The binder covers a mostly greasy patch on its target, where strand residues lie beside a helix that carries charged and polar side chains. Nonpolar side chains suit the strand part, while the helix also offers partners for charge and hydrogen bonds. The target is ribosome-binding factor A from [Eubacterium] brachy, and the binder is a nanobody, a single antibody domain that makes contact through three loops (CDR1, CDR2 and CDR3) and some of its framework.

Target sequence: MGRGYRAGRLGEEIRKVASELLIHQLKDPRLMTGMVGVTGVDVSADGSYATIYMSYLPVGDMDNLNVEKAKKDVIEAMEHSKGIIKREIGKHVKIRHIPELLFKYDKSLDYGRRIDELIEQVHKDEE

Starting binder sequence: QVQLVESGGGLVQPGRSLRLSCAASGYIDRYSILAWYRQAPGKQRELVASIMSPERINYADSVKGRFTISRDNGKNTVYLQMNSLKPEDTAVYYCNVAFYDYWGQGTQVTVSS

The two are predicted to dock like this:
């Protein structure tokens, strides 16, 4: 199955692995200041890099929350956890090389477009 | 495409309770974050509560301790139990898939003394 992953499918598998870790294993306090999600993963054409798109939803006292600092702290926490994430990818996804991980904030519109594209491809395959 | 339908709103007296429901259809998985927002007249829409899993829930400070968000993973439904309602909770309540532009029509909650 290693050769059979397309970049879009690999990205979706990485999103699931990263999301599962966020829910159950990553306990860095910087991940707990708001609602943190993984909303997309783009894998480079050669499979060397995976860009994991983070999203952040501020919660609590909005007047006293430094949202930009909180968002920066989330990226730093994910960078700190990069090794754990790569190991879990290796356990659950059959690929020859684990891509290097980059963490950026997601543009929600782009991710929504990608989901629509995946649904459209499924409908074409059914025909 | 995701469609969201809110229900359970109404007119109630302060101190009473309401339970809102939101049925989602279309593509949602267990890693999607579901949220309730509200918008009072003349104000911006604000986050009330969000849930990814029972372990990952957030509340706005103004509702913490009074409101409870939950989801039924098997039914693609999210709930908002609203206890000890106050006049300042009066708003149209919307459910949403967090980080995405998928919204329902909303359900009116009016708390009037």
């Amino acid at each position: 199955m290693g050769r059979g992953y397309r970049a879009g499918r690999l990205g979706e598998e990485i999103r699931k692995v990263a999301s599962e870790l966020l829910i159950h294993q990553l306990k860095d306090p910087r991940l707990m200041t708001g609602m943190v999600g993984v909303t997309g993963v783009d894998v480079s054409a050669d499979g060397s890099y995976a860009t994991i798109y983070m999203s952040y939803l501020p919660v609590g006292d909005m007047d006293n929350l430094n949202v930009e600092k909180a968002k920066k702290d989330v990226i730093e926490a994910m960078e700190h956890s990069k090794g754990i994430i790569k190991r879990e990818i290796g356990k659950h996804v059959k690929i020859r090389h684990i891509p290097e991980l980059l963490f950026k904030y997601d543009k929600s519109l782009d991710y929504g477009r990608r989901i629509d594209e995946l649904i459209e491809q499924v409908h074409k395959d059914e025909e | 495409q995701v469609q969201l339908v809110e229900s359970g709103g109404g007119l109630v007296q302060p101190g009473r309770s309401l339970r809102l429901s939101c049925a989602a259809s279309g593509y949602i998985d267990r890693y999607s974050i579901l949220a309730w927002y509200r918008q009072a007249p003349g104000k911006q829409r604000e986050l009330v509560a969000s849930i990814m899993s029972p372990e990952r829930i957030n509340y706005a400070d103004s509702v913490k301790g009074r409101f409870t968000i939950s989801r039924d993973n098997g039914k693609n439904t999210v709930y908002l139990q609203m206890n000890s309602l106050k006049p300042e909770d009066t708003a149209v309540y919307y459910c949403n898939v967090a980080f995405y532009d998928y919204w329902g029509q909303g359900t009116q909650v009016t708390v009037s003394s």

Residues are numbered sequentially along each chain, not by an antibody numbering scheme. Every structure and every verdict here is computed, and no laboratory measurement of affinity supports any of them.

In the starting model, Y31 in the binder's CDR1 rests on the target's K16, S19, E20 and I23 and hydrogen-bonds to E20. Nearby, the binder's D29 forms a salt bridge with the target's R15, though it also sits near E12, which is negative too. In CDR2, S50, M52 and N58 meet the target's nonpolar I23, M35 and V59, and R56 hydrogen-bonds to the target's backbone. In CDR3, F99 covers T39, S55, Y56 and L57. Each candidate below changes one or two binder residues in the current lead.

## S53R/I57W

What happens when two CDR2 positions at the edge of the contact both grow? S53 only grazes the target's I23, and I57 only grazes M35. The candidate makes S53 an arginine and I57 a tryptophan.

It ranks worse than the starting design, which remains the current lead. R53 does gain a salt bridge with the target's E20 and rests on I23, while W57 still only grazes M35. Elsewhere, the binder's Y31 loses its contact with I23. The new salt bridge evidently does not secure a better prediction, and the contacts do not show which change is to blame.

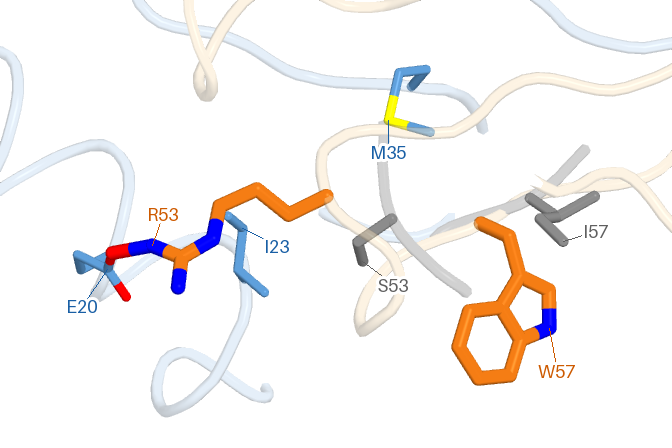
Close-up of S53R/I57W with the target's E20, I23 and M35; the old side chains are gray, the new ones orange and the target's residues blue. These views use one predicted model apiece and draw its polar contacts as dashes; only those that persist from model to model count as bonds in the text.

## M52I

Does the shape of a nonpolar side chain matter in the middle of CDR2? M52 lies against the target's I23, and here it becomes isoleucine, which is also nonpolar but branched.

The change is predicted to be neutral, so the lead stays as it was. I52 keeps I23 and adds M35. One greasy side chain replaces another, which probably explains why so little moves.

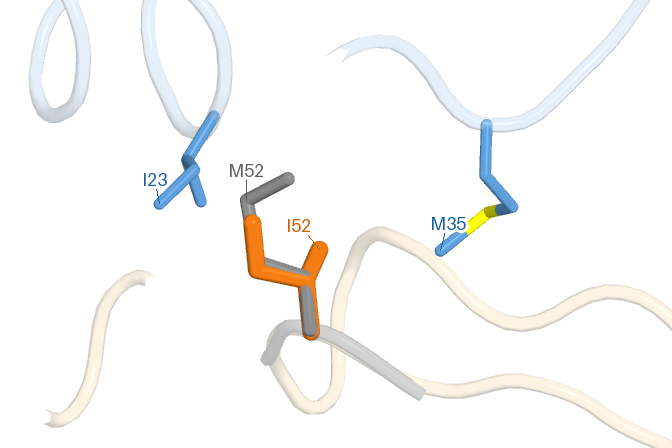
Close-up of M52I with the target's I23 and M35.

## Y27A/Y100R

Can two tyrosines be given up at once? Y27, in CDR1, has no lasting contact with the target. Y100, in CDR3, rests on T39. The candidate turns Y27 into alanine and Y100 into arginine.

Computed binding stays about level, and the lead is unchanged. The binder settles into a somewhat different position, where R100 only brushes the target's R114, a residue of the same charge. Meanwhile the binder's A98 and F99 both reach M35. Those new contacts may offset what Y100 gave up, but this is only an inference.

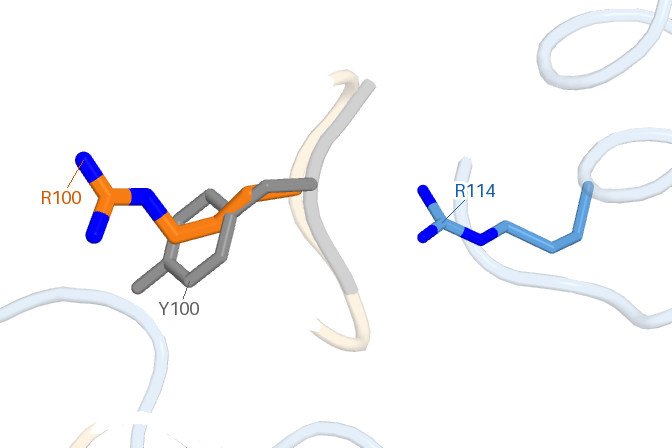
Close-up of Y100R with the target's R114.

## D29E/Y59W

Is a longer acid as good as a short one in CDR1? D29 holds a salt bridge with the target's R15 while sitting near the negative E12. The candidate makes it glutamate and also changes Y59, a CDR2 residue that just touches V59 of the target, to tryptophan.

This pair is expected to hurt badly, and the lead stands. The model no longer offers a placement worth trusting, so there are no new contacts to read. Glutamate keeps the charge but is longer, which may suit this spot poorly; the tryptophan could equally be responsible.

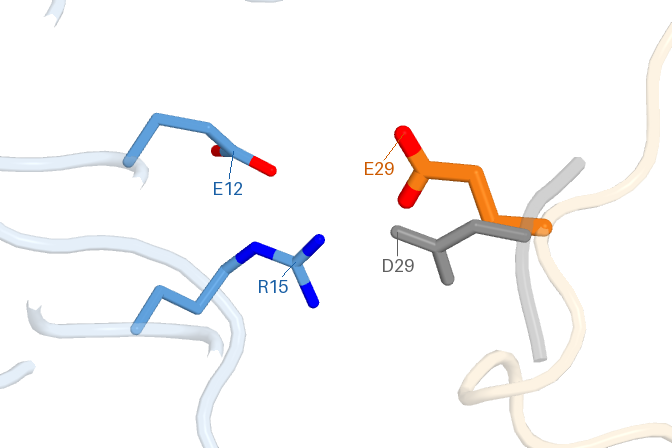
Close-up of D29E with the target's E12 and R15.

## E55Y/R56M

What does a charged pair at the tip of CDR2 contribute? E55 lightly touches the target's I23 and H24. R56 hydrogen-bonds to the backbone of L22 and L31 and rests on M32. The candidate replaces them with tyrosine and methionine.

Computed binding goes down, and the lead is kept. Y55 now lies on H24, and M56 rests on I23 and M35. Methionine cannot form the hydrogen bonds that R56 made, a likely cost that the added nonpolar contact does not seem to repay, although the two changes were not separated.

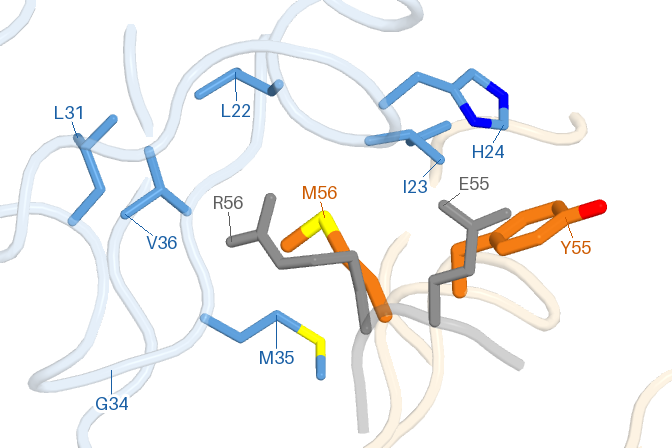
Close-up of E55Y/R56M with the target's L22, I23, H24, L31, G34, M35 and V36.

## S53K/F99L

Could lysine do something useful at position 53 while a smaller residue fills position 99? S53, in CDR2, grazes I23. F99, in CDR3, covers the target's T39, S55, Y56 and L57. Here they become lysine and leucine.

The candidate scores below the current lead, which does not change. K53 forms a salt bridge with E20 and rests on I23, while L99 keeps S55, Y56 and L57 but loses T39. As with R53 earlier, a salt bridge to E20 comes without a better prediction. Which of the two changes does the harm remains open.

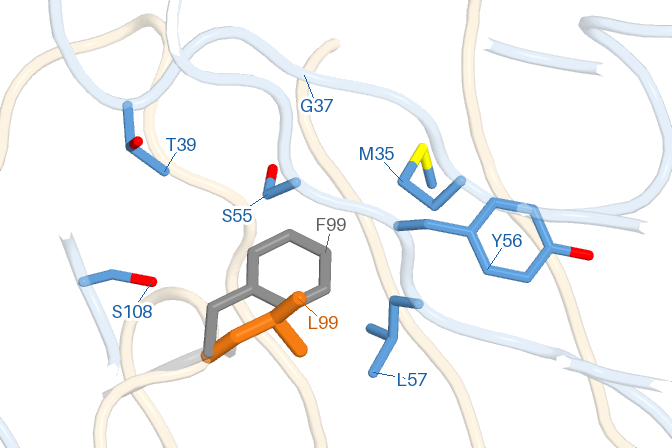
Close-up of F99L with the target's M35, G37, T39, S55, Y56 and L57.

## M52I/N58W

What if the isoleucine at position 52 returns with a large aromatic neighbor? In the current lead, M52 rests on the target's I23, and N58, also in CDR2, touches M35 and V59. The candidate makes them isoleucine and tryptophan.

This one ranks better, and both changes are carried forward into a new lead. I52 reaches I23 and M35, while W58 moves onto V59 and G60. The binder's F99 lets go of L57. Since M52I alone was neutral, the gain probably depends on W58, either by itself or together with I52. A broad aromatic ring suits a nonpolar neighbor such as V59.

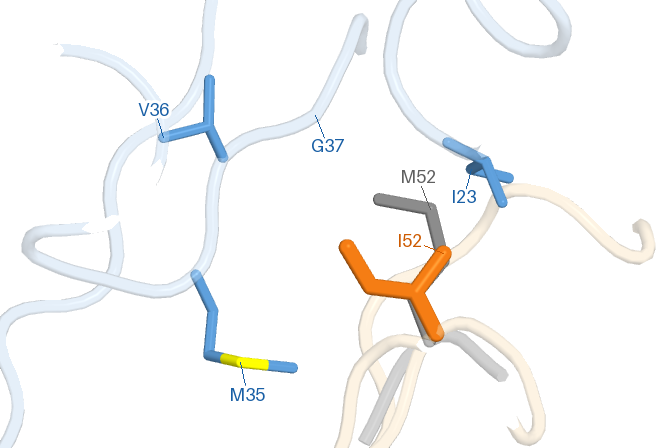
Close-up of M52I with the target's I23, M35, V36 and G37.

## I52R/D101N

Would a positive charge be tolerated at position 52? In the new lead, I52 lies against I23 and M35. In CDR3, D101 forms a salt bridge with the target's R114. The candidate changes them to arginine and asparagine.

It is predicted to be deleterious, and the lead stays put. R52 hydrogen-bonds to the backbone of L22 and V36 and still rests on I23, but M35 is lost. N101 has no lasting contact with the target. Placing a charge among greasy residues is a plausible cost, though the change at 101 may share the blame.

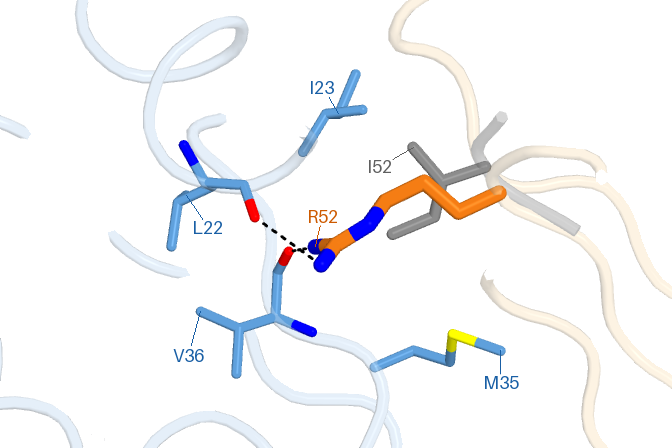
Close-up of I52R with the target's L22, I23, M35 and V36.

## Y31N

How much rests on the CDR1 tyrosine? Y31 touches the target's K16, S19, E20 and I23 and hydrogen-bonds to E20. Here it alone becomes asparagine.

Computed binding goes down sharply, and the lead is retained. N31 keeps only S19, and the whole binder moves. Its L47 loses L57, and its R56 loses M32. Asparagine is polar but smaller and has no aromatic ring, so it probably cannot cover the same surface.

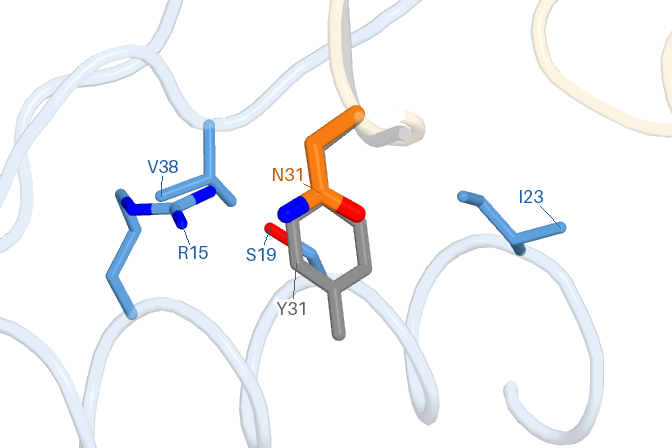
Close-up of Y31N with the target's R15, S19, I23 and V38.

## R30S/S50D

What follows when one charge leaves CDR1 and another enters CDR2? R30 forms a salt bridge with the target's E20, and S50 rests on M35. They become serine and aspartate.

The candidate ranks far worse, and the lead survives. No reliable placement comes out of the model. A negative charge facing nonpolar M35 is a reasonable suspect, but the loss of R30 came with it.

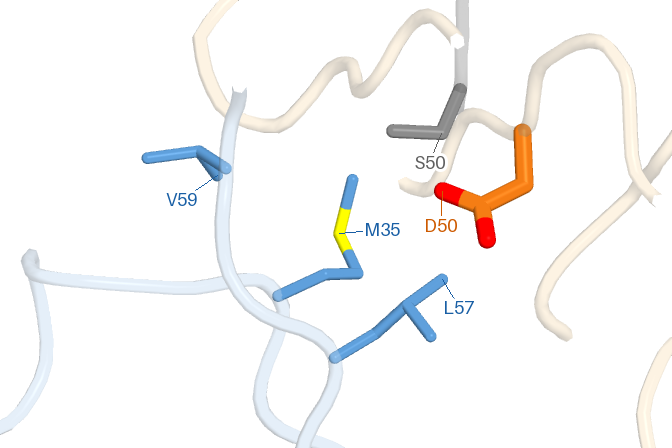
Close-up of S50D with the target's M35, L57 and V59.

## Y27N

Does position 27 care what it holds? Y27, in CDR1, has no lasting contact with the target, and here it becomes asparagine.

The prediction barely stirs: the change is neutral, and the lead keeps its tyrosine. N27 makes no lasting contact either, while the binder's R56 picks up a hydrogen bond to the backbone of L26. With nothing lost at position 27, a flat result is unsurprising.

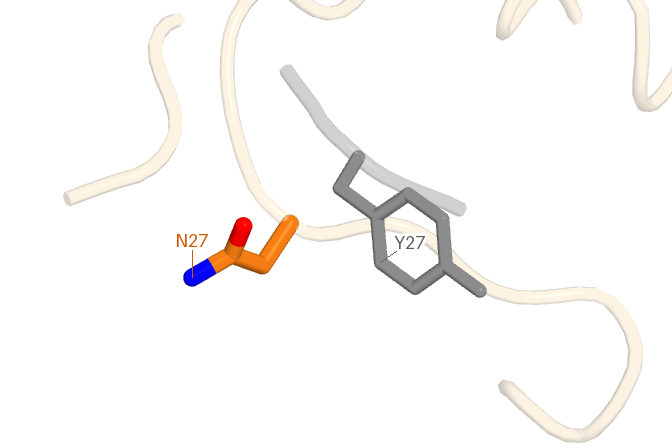
Close-up of Y27N, where no target residue is close enough to be drawn.

## S32I/D101E

Can a greasy residue find a place in CDR1 while the CDR3 acid grows longer? S32 merely touches the target's R15, and D101 has its salt bridge with R114. The candidate makes them isoleucine and glutamate.

Computed binding goes up, and both changes join the lead. The binder shifts, bringing I32 onto the target's L118 and the framework residue V2 onto I119. D29 also touches L118. There are losses too: E101 has no lasting contact, R30 gives up its salt bridge with E20, and F99 leaves T39 and S55. The new nonpolar contacts are the likelier source of the gain, but the pair was never split.

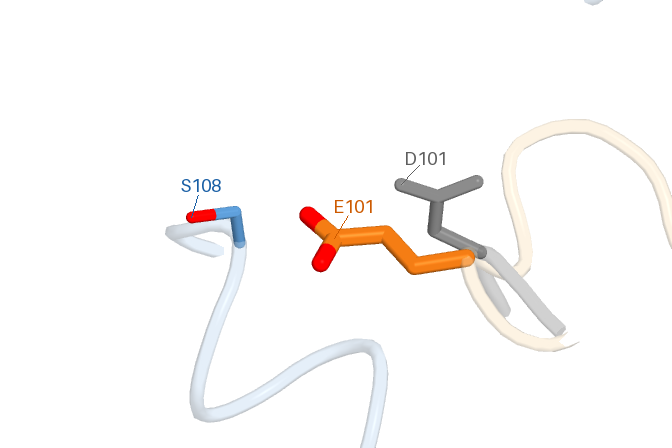
Close-up of D101E with the target's S108.

## Y31V

If asparagine is too polar at position 31, might a nonpolar residue serve? Y31 still covers K16, S19, E20 and I23 and hydrogen-bonds to E20. This time it becomes valine.

This change is expected to hurt a great deal, so the lead stands. V31 keeps S19 and I23 but loses K16 and E20, including the hydrogen bond. The binder's I33 also leaves S55, and its S53 leaves I23. Valine is nonpolar but small and cannot hydrogen-bond through its side chain, so it replaces only part of what tyrosine does.

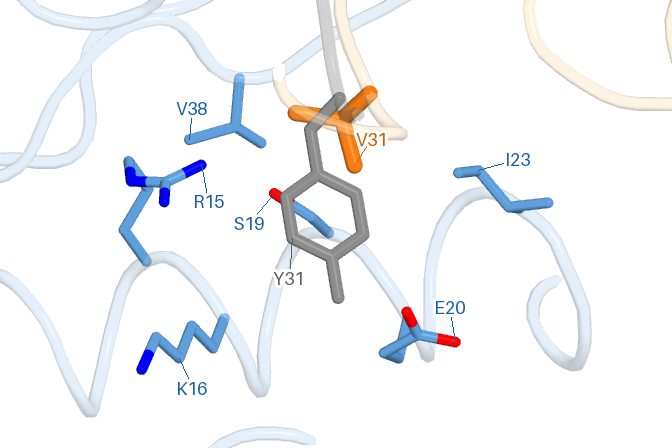
Close-up of Y31V with the target's R15, K16, S19, E20, I23 and V38.

## I52R/W58N

What if arginine returns at position 52 and the tryptophan beside it goes back to asparagine? I52 rests on I23 and M35, and W58 on V59 and G60.

The candidate scores far below the current lead, which is unchanged. The model finds no dependable placement. Both changes put polar groups where nonpolar ones had been, which may be why, though their separate shares are unknown.

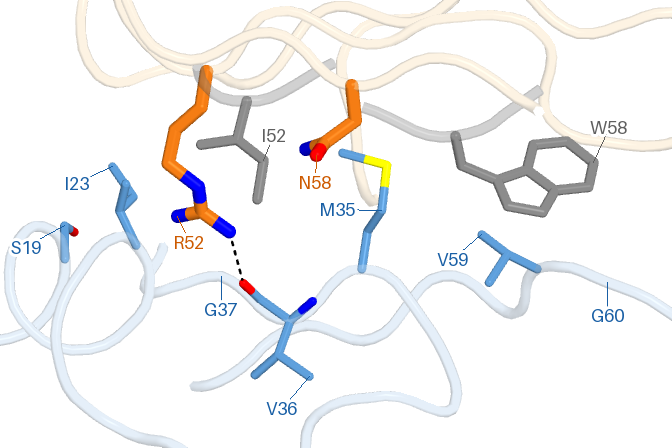
Close-up of I52R/W58N with the target's S19, I23, M35, V36, G37, V59 and G60.

## I32V/W58Y

Are slightly smaller versions of two residues good enough? I32, in CDR1, lies on L118, and W58, in CDR2, on V59 and G60. They become valine and tyrosine.

Together they rank worse, and the lead keeps its isoleucine and tryptophan. V32 only grazes I115, and Y58 holds V59 but not G60. R30 regains its salt bridge with E20, and Y100 touches G112, yet the prediction still falls. Less nonpolar surface at the two positions is the probable reason.

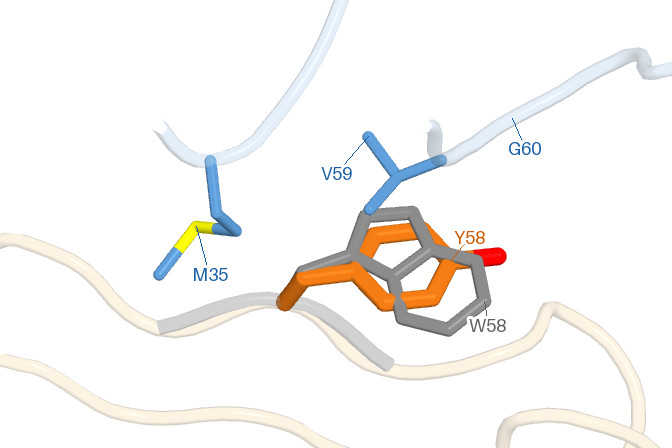
Close-up of W58Y with the target's M35, V59 and G60.

## S50D/S53N

Does aspartate at position 50 fare differently with another partner? S50 rests on the target's M35, and S53 on I23. The candidate makes them aspartate and asparagine.

It is predicted to be strongly deleterious, and the lead holds. Once more, no trustworthy placement emerges. The result fits the idea that a negative charge is unwelcome beside M35, but S50D has only been seen in company.

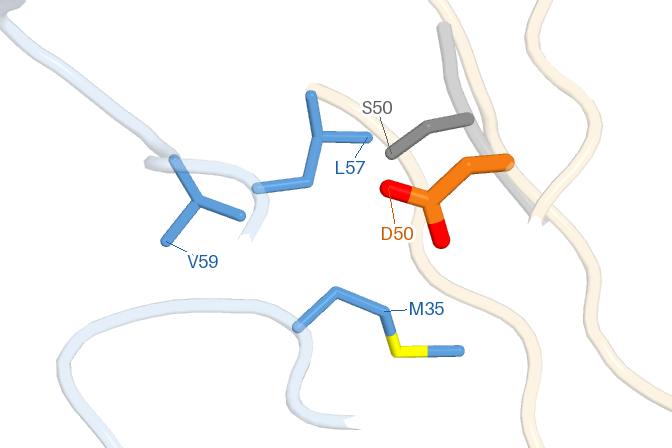
Close-up of S50D with the target's M35, L57 and V59.

## G26D/D29E

What if CDR1 gains one acid and lengthens another? G26 slightly touches the target's V122. D29 has its salt bridge with R15, lies on L118 and sits near the negative E12. They become aspartate and glutamate.

Computed binding drops steeply, and neither change is kept. The model cannot place this binder with any confidence. Extra negative charge and extra length are both possible causes, and the pair does not tell them apart.

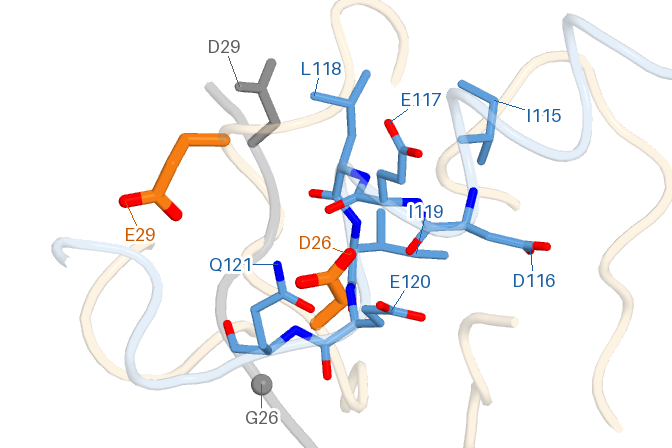
Close-up of G26D/D29E with the target's I115, D116, E117, L118, I119, E120, Q121 and V122.

## F99D

Is the large aromatic in CDR3 still needed? In the current lead, F99 rests on the target's L57, P58 and Y111. Here it alone becomes aspartate, which is small and negative.

The change is expected to help, and D99 enters the lead. It keeps Y111 but gives up L57 and P58, while the binder's I33 gains Y56. The contacts do not fully explain why trading a greasy ring for a charge improves the prediction.

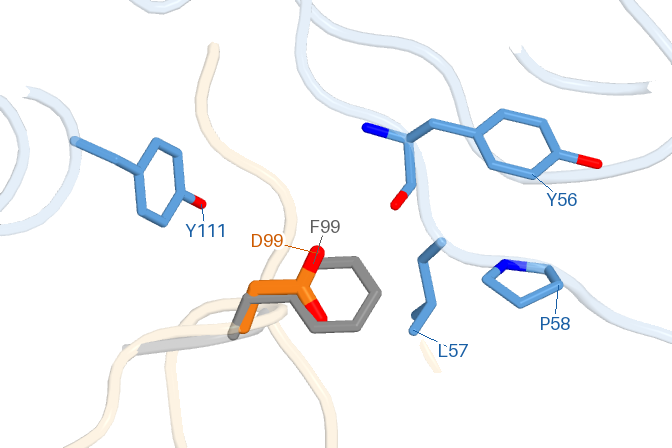
Close-up of F99D with the target's Y56, L57, P58 and Y111.

## G26I

Can position 26 be put to work with a nonpolar side chain? G26, in CDR1, just touches the target's E120, and here it becomes isoleucine.

The candidate ranks level with the lead, so glycine stays. I26 rests on E120 and V122, the binder's Y27 reaches L118, and its E55 reaches I23. These extra contacts bring no predicted gain, and the model does not show why.

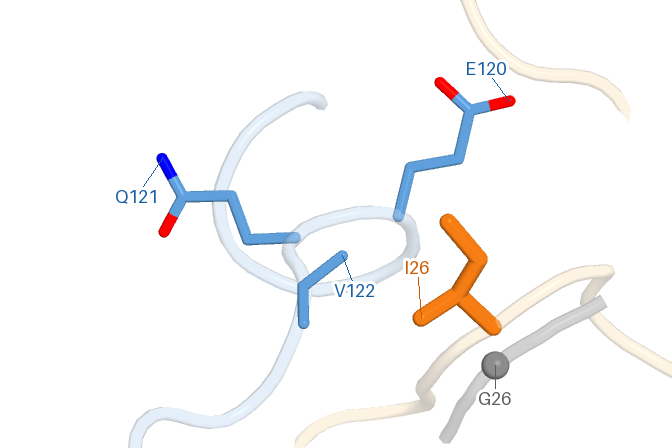
Close-up of G26I with the target's E120, Q121 and V122.

## The design that stands at the end

The overall best is the lead that carries M52I, N58W, S32I, D101E and F99D. It is predicted to rank far better than the starting design.

Final binder sequence: QVQLVESGGGLVQPGRSLRLSCAASGYIDRYIILAWYRQAPGKQRELVASIISPERIWYADSVKGRFTISRDNGKNTVYLQMNSLKPEDTAVYYCNVADYEYWGQGTQVTVSS

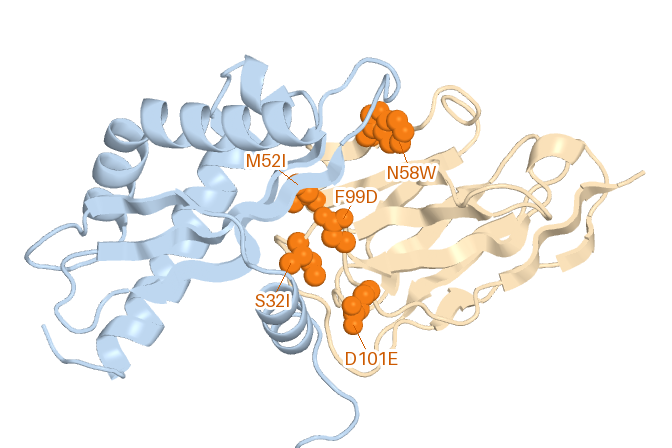
The whole final complex, with the target pale blue, the binder pale orange and the side chains that differ from the start shown as orange spheres.

## What this target wants from a binder

The predictions favor a tyrosine at binder position 31 most clearly. Asparagine and valine, each tried alone, both rank far worse, so this spot seems to need size and hydrogen bonding together, against the target's K16, S19, E20 and I23.

Around the target's I23 and M35, they favor a nonpolar residue at 52, where methionine and isoleucine rank alike and arginine falls short in both pairings. Position 50 is best left as a small serine, since aspartate fails badly twice, each time with a partner. At 58, tryptophan beside V59 and G60 looks better than asparagine, and probably better than tyrosine. At 32, isoleucine on L118 appears useful, though it arrived with D101E.

Polar contacts count in particular places. Aspartate at 29, paired with the target's R15, is worth keeping, because glutamate fails in both pairings. Arginine at 56 is likewise the safer choice, on the evidence of one paired test. Yet an added salt bridge is no guarantee: lysine and arginine at 53 both reach E20 in candidates that rank worse.

Position 99 favors aspartate over phenylalanine, for reasons the contacts leave open. Positions 26 and 27 tolerate isoleucine and asparagine respectively, without reward. What to avoid, then, is shrinking Y31, placing charge against I23 and M35, and counting new contacts as if each were a gain.